# Substitutions in a nanobody against a Thermoprotei DUF5622 protein

The nanobody covers a largely hydrophobic patch of β-strands, bordered by a helix and by loops, on a DUF5622 domain-containing protein from Thermoprotei.

Target sequence: MKALIRIVGGAHRIKEIYDSYVKEIKEYNNQIKHTGFYLMPVRKTVKKSRKDPSKVKYNYYYGRYWYLYISTKERGIYVYVGKEKPLESLPDPPKNPLEGVEIIYDGNDILIPEDQFEKVKDLFKGYTSIVEGSKKK

Starting nanobody: QVQLQESGGGLVQPGGSLRLSCAASGFTVSDLYMRWYRQAPGEEREFVAFITPGDGRTNYADSVKGRFTISRDNGKNTLYLQMNSLKPEDTAVYFCVALVTGGDWSWGQGTQVTVSS

Co-folded model of the target and the binder:
Amino acid sequence: MKALIRIVGGAHRIKEIYDSYVKEIKEYNNQIKHTGFYLMPVRKTVKKSRKDPSKVKYNYYYGRYWYLYISTKERGIYVYVGKEKPLESLPDPPKNPLEGVEIIYDGNDILIPEDQFEKVKDLFKGYTSIVEGSKKK
Amino acid sequence: QVQLQESGGGLVQPGGSLRLSCAASGFTVSDLYMRWYRQAPGEEREFVAFITPGDGRTNYADSVKGRFTISRDNGKNTLYLQMNSLKPEDTAVYFCVALVTGGDWSWGQGTQVTVSS
């Protein structure tokens, strides 16, 4: 079991990073609007416990799912087309700066596995980082 | 270079069935996003059905859901639209459409479907 890195006050930084990424995706979608393709900036999913439906868990996926917009007589619809860039001639979408990084929230702080934190530590420059997590290994 | 040729249209009674074909050249039908559209006289073009490359996920306009089926046959390089329980309001020119390199949609010339008693 790998150590966790606590980033003191890091929840605020995560919000800044994702807000900026969402803006980049929205600009990207505007650039490719003529194709009808659309990269969902953020998708929220909800998981309810079977034992206690009042318990819910939210998962957020940024820049992961592609859709195609289709105008119909009655309404527009978005058809899911996959997780990969759907057409090679499209410009590459903005890269998710936290791709592959597991983030655990603890109040205003976050916890990131040490090996994943090394990949993105520059994003948290100026924040206090504390090695913690499992002392058992 | 992409070419699409529709066929199989005609006159059919309400409640009848037709199968439209779209012979494709310049690409393999399973490699591109493909659609059927239709246009009735004096109307805008209307989405009918959609199929994704590879895994072949489908989607339909509400007006045809449950009655029409989009499919393809890679061996014949052909896209199909099976139309069942046809109604007078299904009367239109039906177009096969493919998404080509560069992000543009290429359209066939259309085939007429007339549903009339």
């Amino acid at each position: 079991m790998k150590a966790l890195i606590r980033i003191v006050g890091g929840a605020h930084r995560i919000k800044e990073i994702y807000d900026s990424y969402v803006k980049e995706i929205k600009e990207y979608n505007n650039q490719i609007k003529h194709t009808g393709f659309y990269l969902m900036p953020v998708r929220k999913t909800v998981k309810k416990s079977r034992k206690d439906p009042s318990k819910v868990k939210y998962n957020y996926y940024y820049g992961r799912y592609w859709y195609l917009y289709i105008s119909t007589k009655e309404r527009g619809i978005y058809v899911y087309v996959g997780k990969e860039k759907p057409l090679e001639s499209l410009p590459d979408p903005p890269k998710n700066p936290l791709e592959g990084v597991e983030i655990i929230y603890d109040g205003n702080d976050i916890l990131i596995p040490e090996d994943q934190f090394e990949k993105v530590k520059d994003l948290f420059k100026g924040y206090t980082s504390i090695v913690e997590g499992s002392k058992k290994k | 270079q992409v070419q699409l040729q529709e066929s199989g249209g005609g006159l059919v009674q309400p409640g009848g069935s037709l199968r439209l074909s779209c012979a494709a050249s310049g690409f393999t039908v399973s490699d591109l996003y493909m659609r059927w559209y239709r246009q009735a006289p004096g109307e805008e073009r209307e989405f009918v059905a959609f199929i994704t490359p590879g895994d072949g996920r489908t989607n339909y306009a509400d007006s045809v859901k449950g009655r029409f089926t989009i499919s393809r046959d890679n061996g014949k390089n052909t896209l199909y639209l099976q139309m069942n329980s046809l109604k007078p309001e299904d009367t239109a020119v039906y177009f096969c459409v493919a998404l080509v390199t560069g992000g543009d949609w290429s359209w066939g010339q259309g085939t007429q479907v007339t549903v009339s008693s």

All structures and outcomes here are computed predictions, and none comes from an experiment. Residues are numbered sequentially along each chain, without an antibody numbering scheme.

At the start, binder Tyr33, Phe47, Phe50 and Trp105 rest against the target's strands. Nearby, binder Glu46 and Asp62 form salt bridges with target Lys73 and Arg75, respectively.

## Phenylalanine in place of Gly102

Binder Gly102, in CDR3, hydrogen-bonds through its backbone to target Ser89. With phenylalanine here, the variant is predicted to bind worse, so the starting design stays. The model cannot place this variant reliably, leaving the cause unknown.

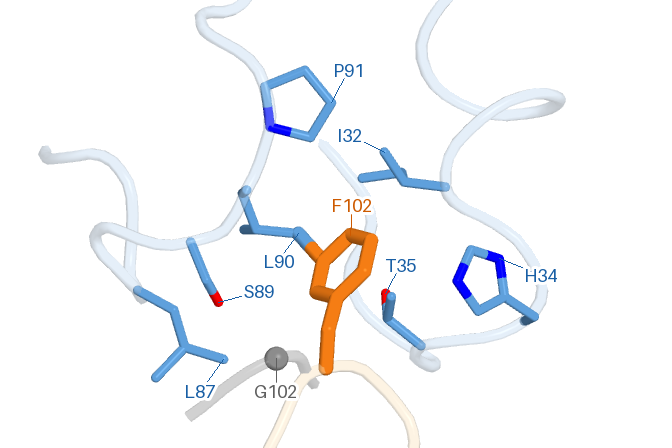
Phenylalanine (orange) in place of Gly102 (gray), with target residues including His34, Ser89 and Leu90 (blue). Dashes in these pictures mark polar contacts in a single prediction; the discussion ignores those that don't recur across predictions.

## Valine in place of Asn59

In CDR2, binder Asn59 lies against target Val79. Valine is strongly favored by the calculation, and this becomes the best design so far. Val59 touches both target Ile77 and Val79, although binder Arg57 stops packing against target Tyr80. A nonpolar side chain probably suits these hydrophobic strand residues better than an amide, which is costly to remove from water.

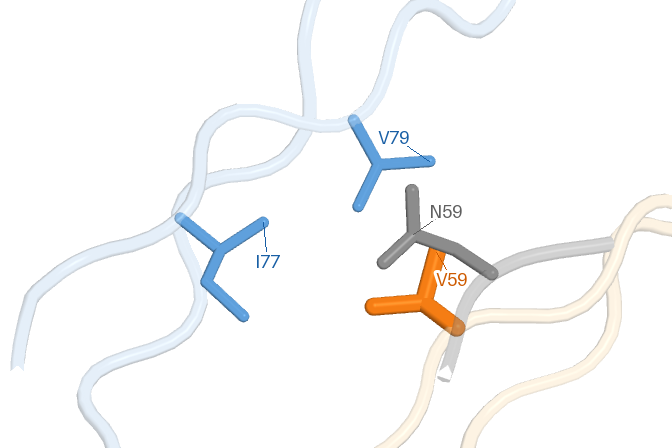
Valine in place of Asn59, beside target Ile77 and Val79.

## Tyrosine in place of Leu32, serine in place of Thr101, phenylalanine in place of Gly102

Binder Leu32 has no stable target contact, Thr101 grazes target Ser89, and the Gly102 backbone bonds to that serine. Together, the substitutions are predicted to be beneficial, and all are carried forward.

Tyr32 meets target Leu87, while Ser101 makes only glancing contact. Phe102 nestles between the target's helix (Ile32, His34, Thr35) and loop (Ser89, Leu90, Pro91), with backbone hydrogen bonds to His34 and Ser89. Binder Trp105 also gains a bond to the target His34 backbone. The added burial may explain the gain, but no single substitution can be credited. Phenylalanine alone is disfavored, so its effect seems to depend on its neighbors.

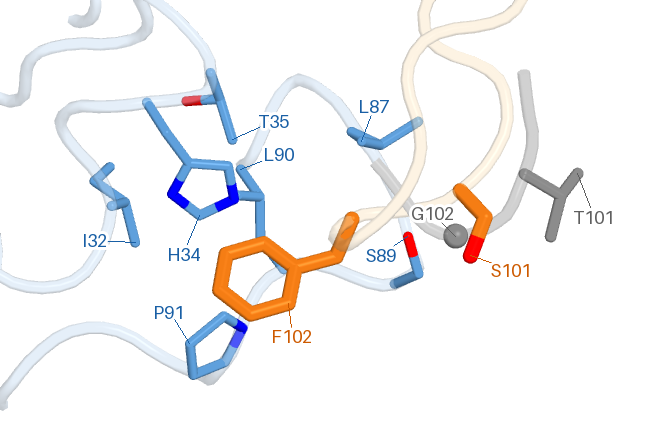
Phenylalanine in place of Gly102 and serine in place of Thr101, near target His34, Leu87 and Ser89.

## Arginine in place of Asp104

Binder Asp104, in CDR3, makes no consistent contact with the target. Reversing its charge is expected to hurt, and aspartate stays. Arg104 finds no partner either. Binder Phe102 loses its bond to target His34 while binder Leu99 gains contact with target Phe37, suggesting an indirect effect on CDR3's shape.

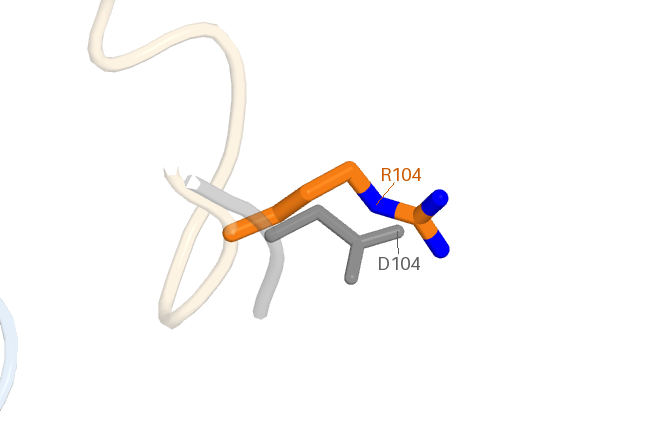
Arginine in place of Asp104, with no target residue near enough to show.

## Glycine in place of Tyr33, glutamate in place of Arg57, tyrosine in place of Ser101

Binder Tyr33, in CDR1, contacts target Phe37, Leu68, Val81 and Pro86. Binder Arg57 bonds to the target Tyr80 backbone, and Ser101 brushes target Leu87 and Ser89. The variant is far inferior by the score and is dropped. No dependable complex emerges; losing the tyrosine ring is one plausible cause.

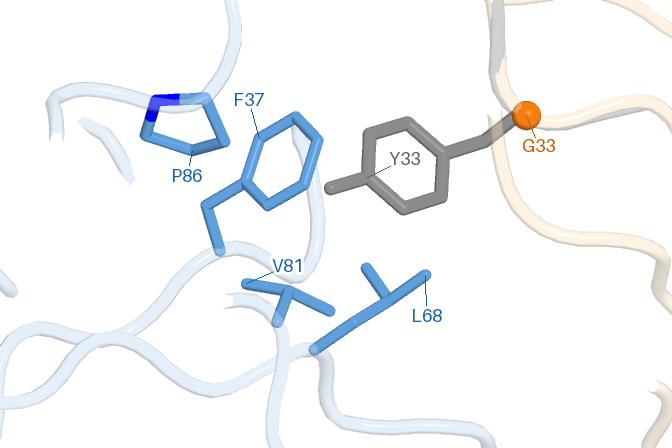
Glycine in place of Tyr33, overlaid on the earlier pose with target Phe37, Leu68, Val81 and Pro86.

## Isoleucine in place of Tyr33

Here binder Tyr33 alone changes, over the same patch around target Phe37 and Val81. Isoleucine is predicted to be highly deleterious, so tyrosine remains. The binding geometry is uncertain, but hydrophobicity alone appears insufficient: a short, branched chain may lack the ring's reach and flat face.

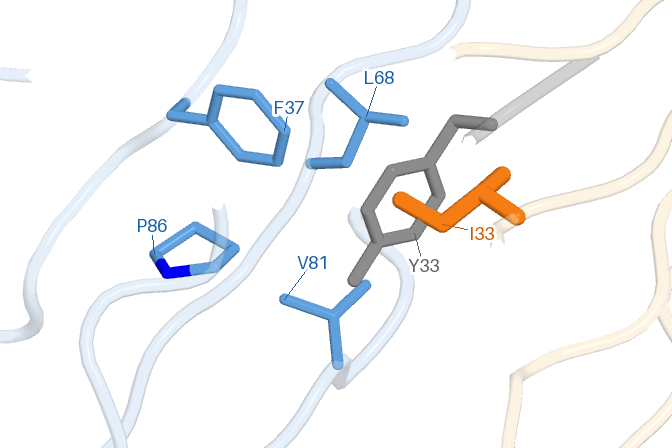
Isoleucine in place of Tyr33, with target Phe37, Leu68, Val81 and Pro86.

## Serine in place of Tyr33, tyrosine in place of Arg57, leucine in place of Phe102

Binder Tyr33 covers the strands, Arg57 bonds to target Tyr80, and Phe102 bridges the target's helix and loop. This combination is predicted to bind much worse and is set aside. It has no trustworthy placement. Removing Tyr33 could be enough, though the other substitutions may contribute.

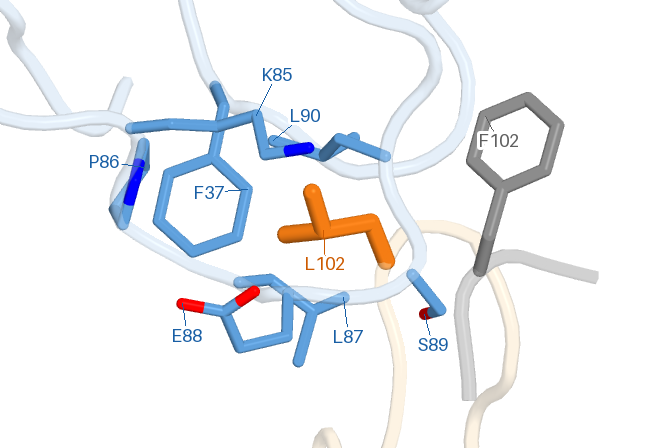
Leucine in place of Phe102, overlaid on the earlier pose near target Phe37, Leu87 and Ser89.

## Serine in place of Arg35, threonine in place of Leu99, isoleucine in place of Phe102

Binder Arg35 skims target Thr35 and Leu68, binder Leu99 rests on target Thr35 and Leu87, and binder Phe102 spans helix and loop. The calculation strongly disfavors the variant, which is discarded. Without a reliable structure, the loss cannot be traced to particular contacts.

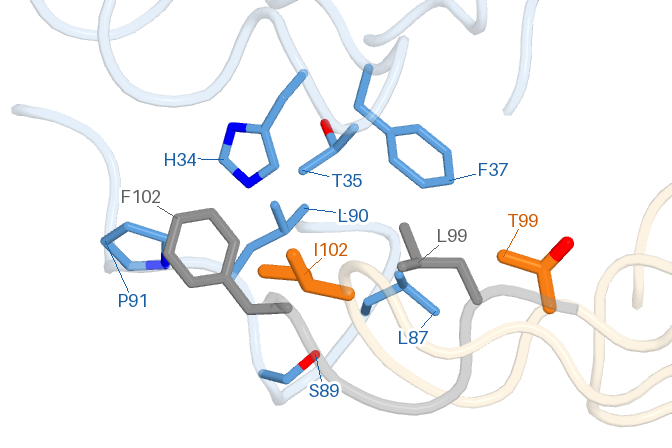
Isoleucine in place of Phe102 and threonine in place of Leu99, near target Thr35, Leu87 and Leu90.

## Proline in place of Ser101

Binder Ser101 only lightly touches target Leu87 and Ser89. Proline is inferior by the score, so serine is kept. Pro101 has no lasting contact, and binder Tyr32, Leu99 and Phe102 lose target Leu87, Thr35 and Ile32, respectively. Proline's constrained backbone may reshape CDR3 and displace these neighbors.

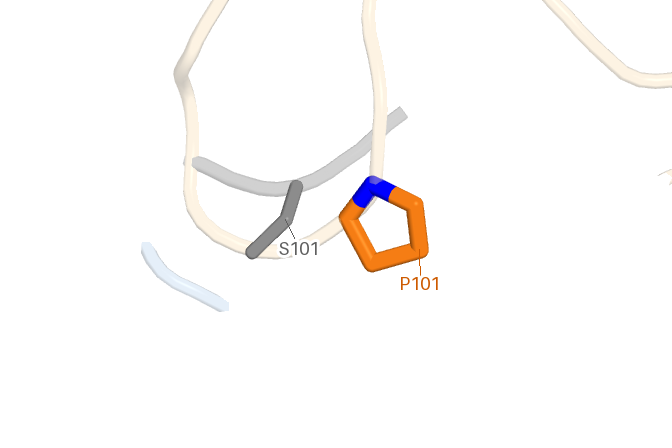
Proline in place of Ser101, with the earlier binder overlaid on the new pose and no target residue in range.

## Leucine in place of Phe50

Binder Phe50, in CDR2, sits against target Leu68 and Ile70. Leucine is expected to help, and the variant becomes the best design so far. Leu50 retains only the Ile70 contact. Elsewhere, binder Ser63 gains hydrogen bonds to target Glu74, and binder Phe102 loses its bond to target His34. The smaller side chain may let the framework settle closer to the target.

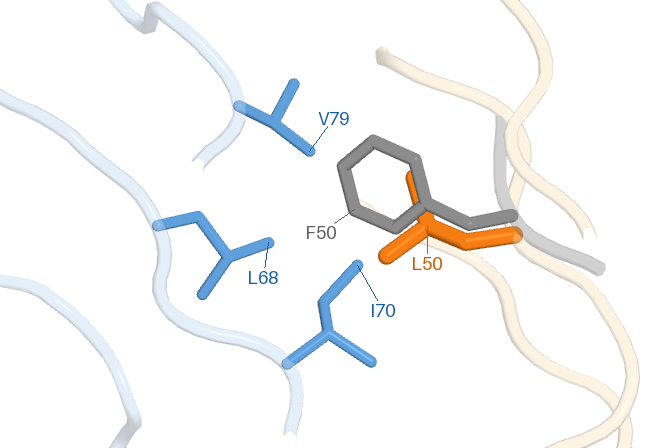
Leucine in place of Phe50, beside target Leu68, Ile70 and Val79.

## Valine in place of Phe102

Binder Phe102 touches target Ile32, His34, Thr35, Ser89, Leu90 and Pro91. Valine is predicted to be roughly neutral, and phenylalanine is retained. Val102 still meets target Thr35, Ser89 and Leu90 and keeps the backbone bond, while binder Ser101 gains a hydrogen bond to target Ser89. The ring's further contacts may be dispensable, or offset by that new bond.

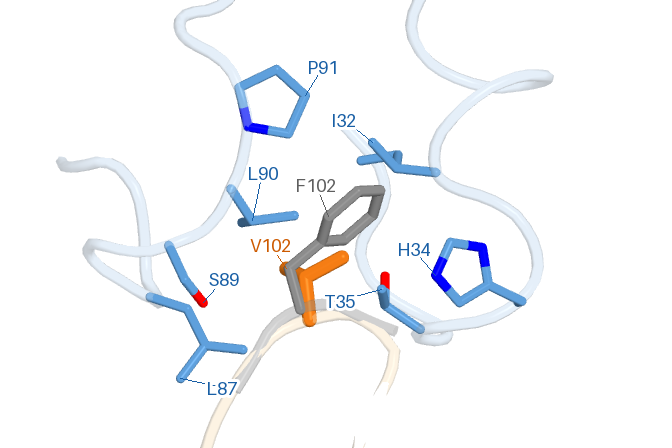
Valine in place of Phe102, near target Thr35, Ser89 and Leu90.

## Glutamate in place of Tyr33, valine in place of Leu50, serine in place of Arg57

Binder Tyr33 covers target Phe37, Leu68 and Val81; binder Leu50 meets target Ile70; and binder Arg57 bonds to target Tyr80. Much worse binding is predicted, and none of the substitutions is kept. The complex is poorly defined, but a charge facing Tyr33's hydrophobic patch would probably be costly.

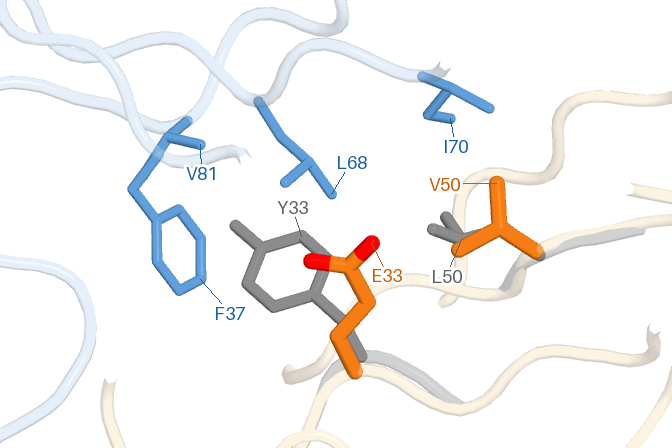
Glutamate in place of Tyr33 and valine in place of Leu50, overlaid on the earlier pose with target Phe37, Leu68, Ile70 and Val81.

## Alanine in place of Arg57

Binder Arg57 donates a hydrogen bond to the target Tyr80 backbone. Alanine is about equal by the score, and arginine stays. Ala57 has no persistent contact, so the bond seems to add little, perhaps because water can replace it. This points further toward Tyr33 in the variants that change both positions.

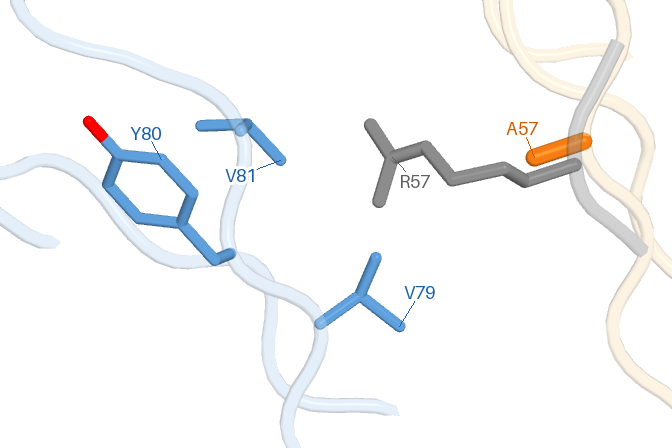
Alanine in place of Arg57, beside target Val79, Tyr80 and Val81.

## Phenylalanine in place of Leu50, alanine in place of Leu99, glycine in place of Phe102

Binder Leu50 touches target Ile70, Leu99 touches target Thr35 and Leu87, and binder Phe102 lies between helix and loop. These substitutions are expected to hurt greatly and are not adopted. Phe50 reaches target Leu68, Ile70 and Val79, but binder Ala99 scarcely meets target Leu87, and Gly102 keeps only its backbone bond. Lost CDR3 packing probably adds to the cost of giving up Leu50.

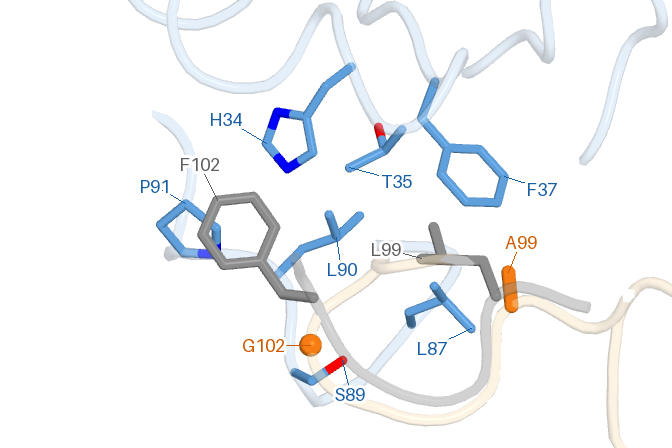
Glycine in place of Phe102 and alanine in place of Leu99, near target Thr35, Leu87 and Ser89.

## Threonine in place of Arg35

Binder Arg35, in CDR1, makes marginal contact with target Thr35 and Leu68. Threonine is heavily disfavored by the calculation, so arginine remains. The new side chain has no stable target contact, binder Tyr32 loses target Leu87, and binder Ser63 loses its bonds to target Glu74. Arginine's own contacts do not explain so large an effect; it may support the nanobody's binding face.

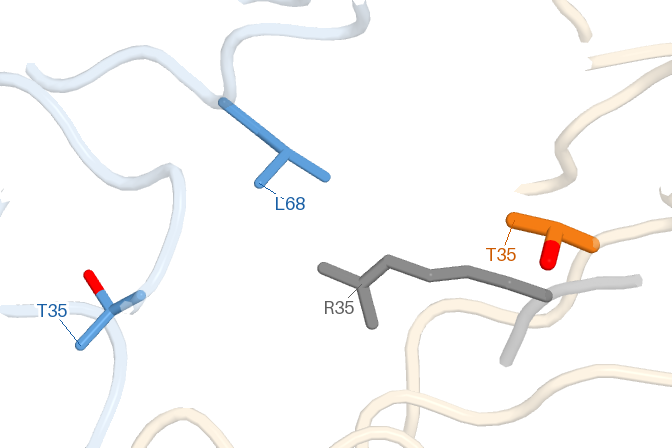
Threonine in place of binder Arg35, with target Thr35 and Leu68.

## Asparagine in place of Tyr33, threonine in place of Leu99, tyrosine in place of Trp105

Binder Tyr33 lies on the strands and Leu99 on target Thr35 and Leu87. Binder Trp105 touches target Thr35 and bonds to the target His34 backbone. By the score, the variant is far inferior, and it is dropped. Its placement is uncertain, though shrinking these hydrophobic surfaces together is a plausible cause.

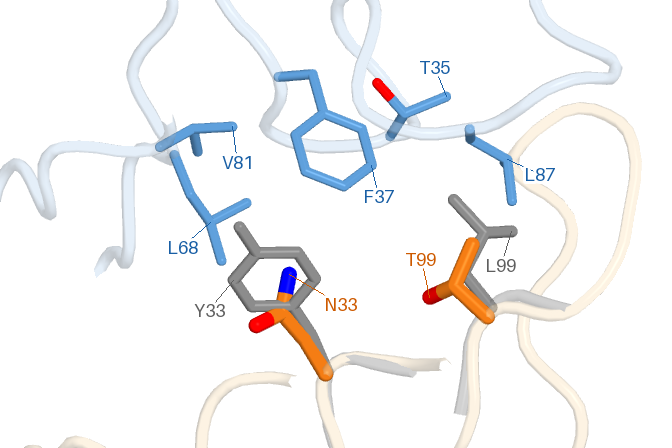
Asparagine in place of Tyr33 and threonine in place of Leu99, overlaid on the earlier pose near target Thr35, Phe37 and Leu87.

## Serine in place of Leu99

Binder Leu99 links target Thr35 and Leu87. Serine is predicted to be deleterious, and leucine stays. Ser99 holds neither contact, and binder Trp105 loses its hold on target His34 and Thr35. Leucine therefore seems both to fill space and to help position the tryptophan.

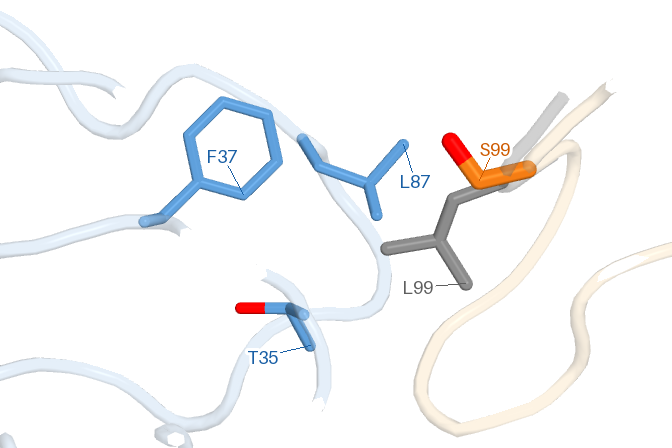
Serine in place of Leu99, with target Thr35, Phe37 and Leu87.

## The resulting design and the target's preferences

The best design overall is: QVQLQESGGGLVQPGGSLRLSCAASGFTVSDYYMRWYRQAPGEEREFVALITPGDGRTVYADSVKGRFTISRDNGKNTLYLQMNSLKPEDTAVYFCVALVSFGDWSWGQGTQVTVSS

It carries the new residues Tyr32, Leu50, Val59, Ser101 and Phe102, and is predicted to bind far better than the start, with a confidently modelled interface.

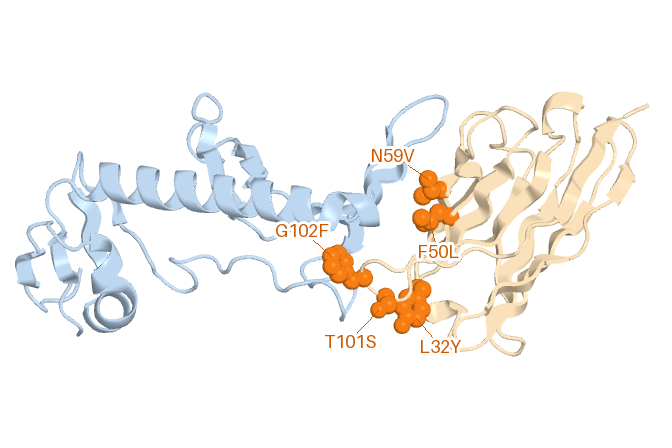
The final complex, with the target pale blue, the binder pale orange and the substituted side chains as orange spheres.

The predictions favor hydrophobic coverage of the target's strands, with the aromatic ring of binder Tyr33, a small nonpolar Val59, and leucine over phenylalanine at position 50. At the target's helix and adjacent loop, they favor binder Leu99 and either phenylalanine or valine at 102, in the company of Tyr32 and Ser101. Binder Trp105 and the framework salt bridges also take part, though neither is tested alone.

Binder Arg35 is worth keeping despite its slight contact, whereas Arg57 tolerates alanine. The calculations argue against replacing Tyr33, putting a small polar residue at 99, or introducing proline at 101 or arginine at 104.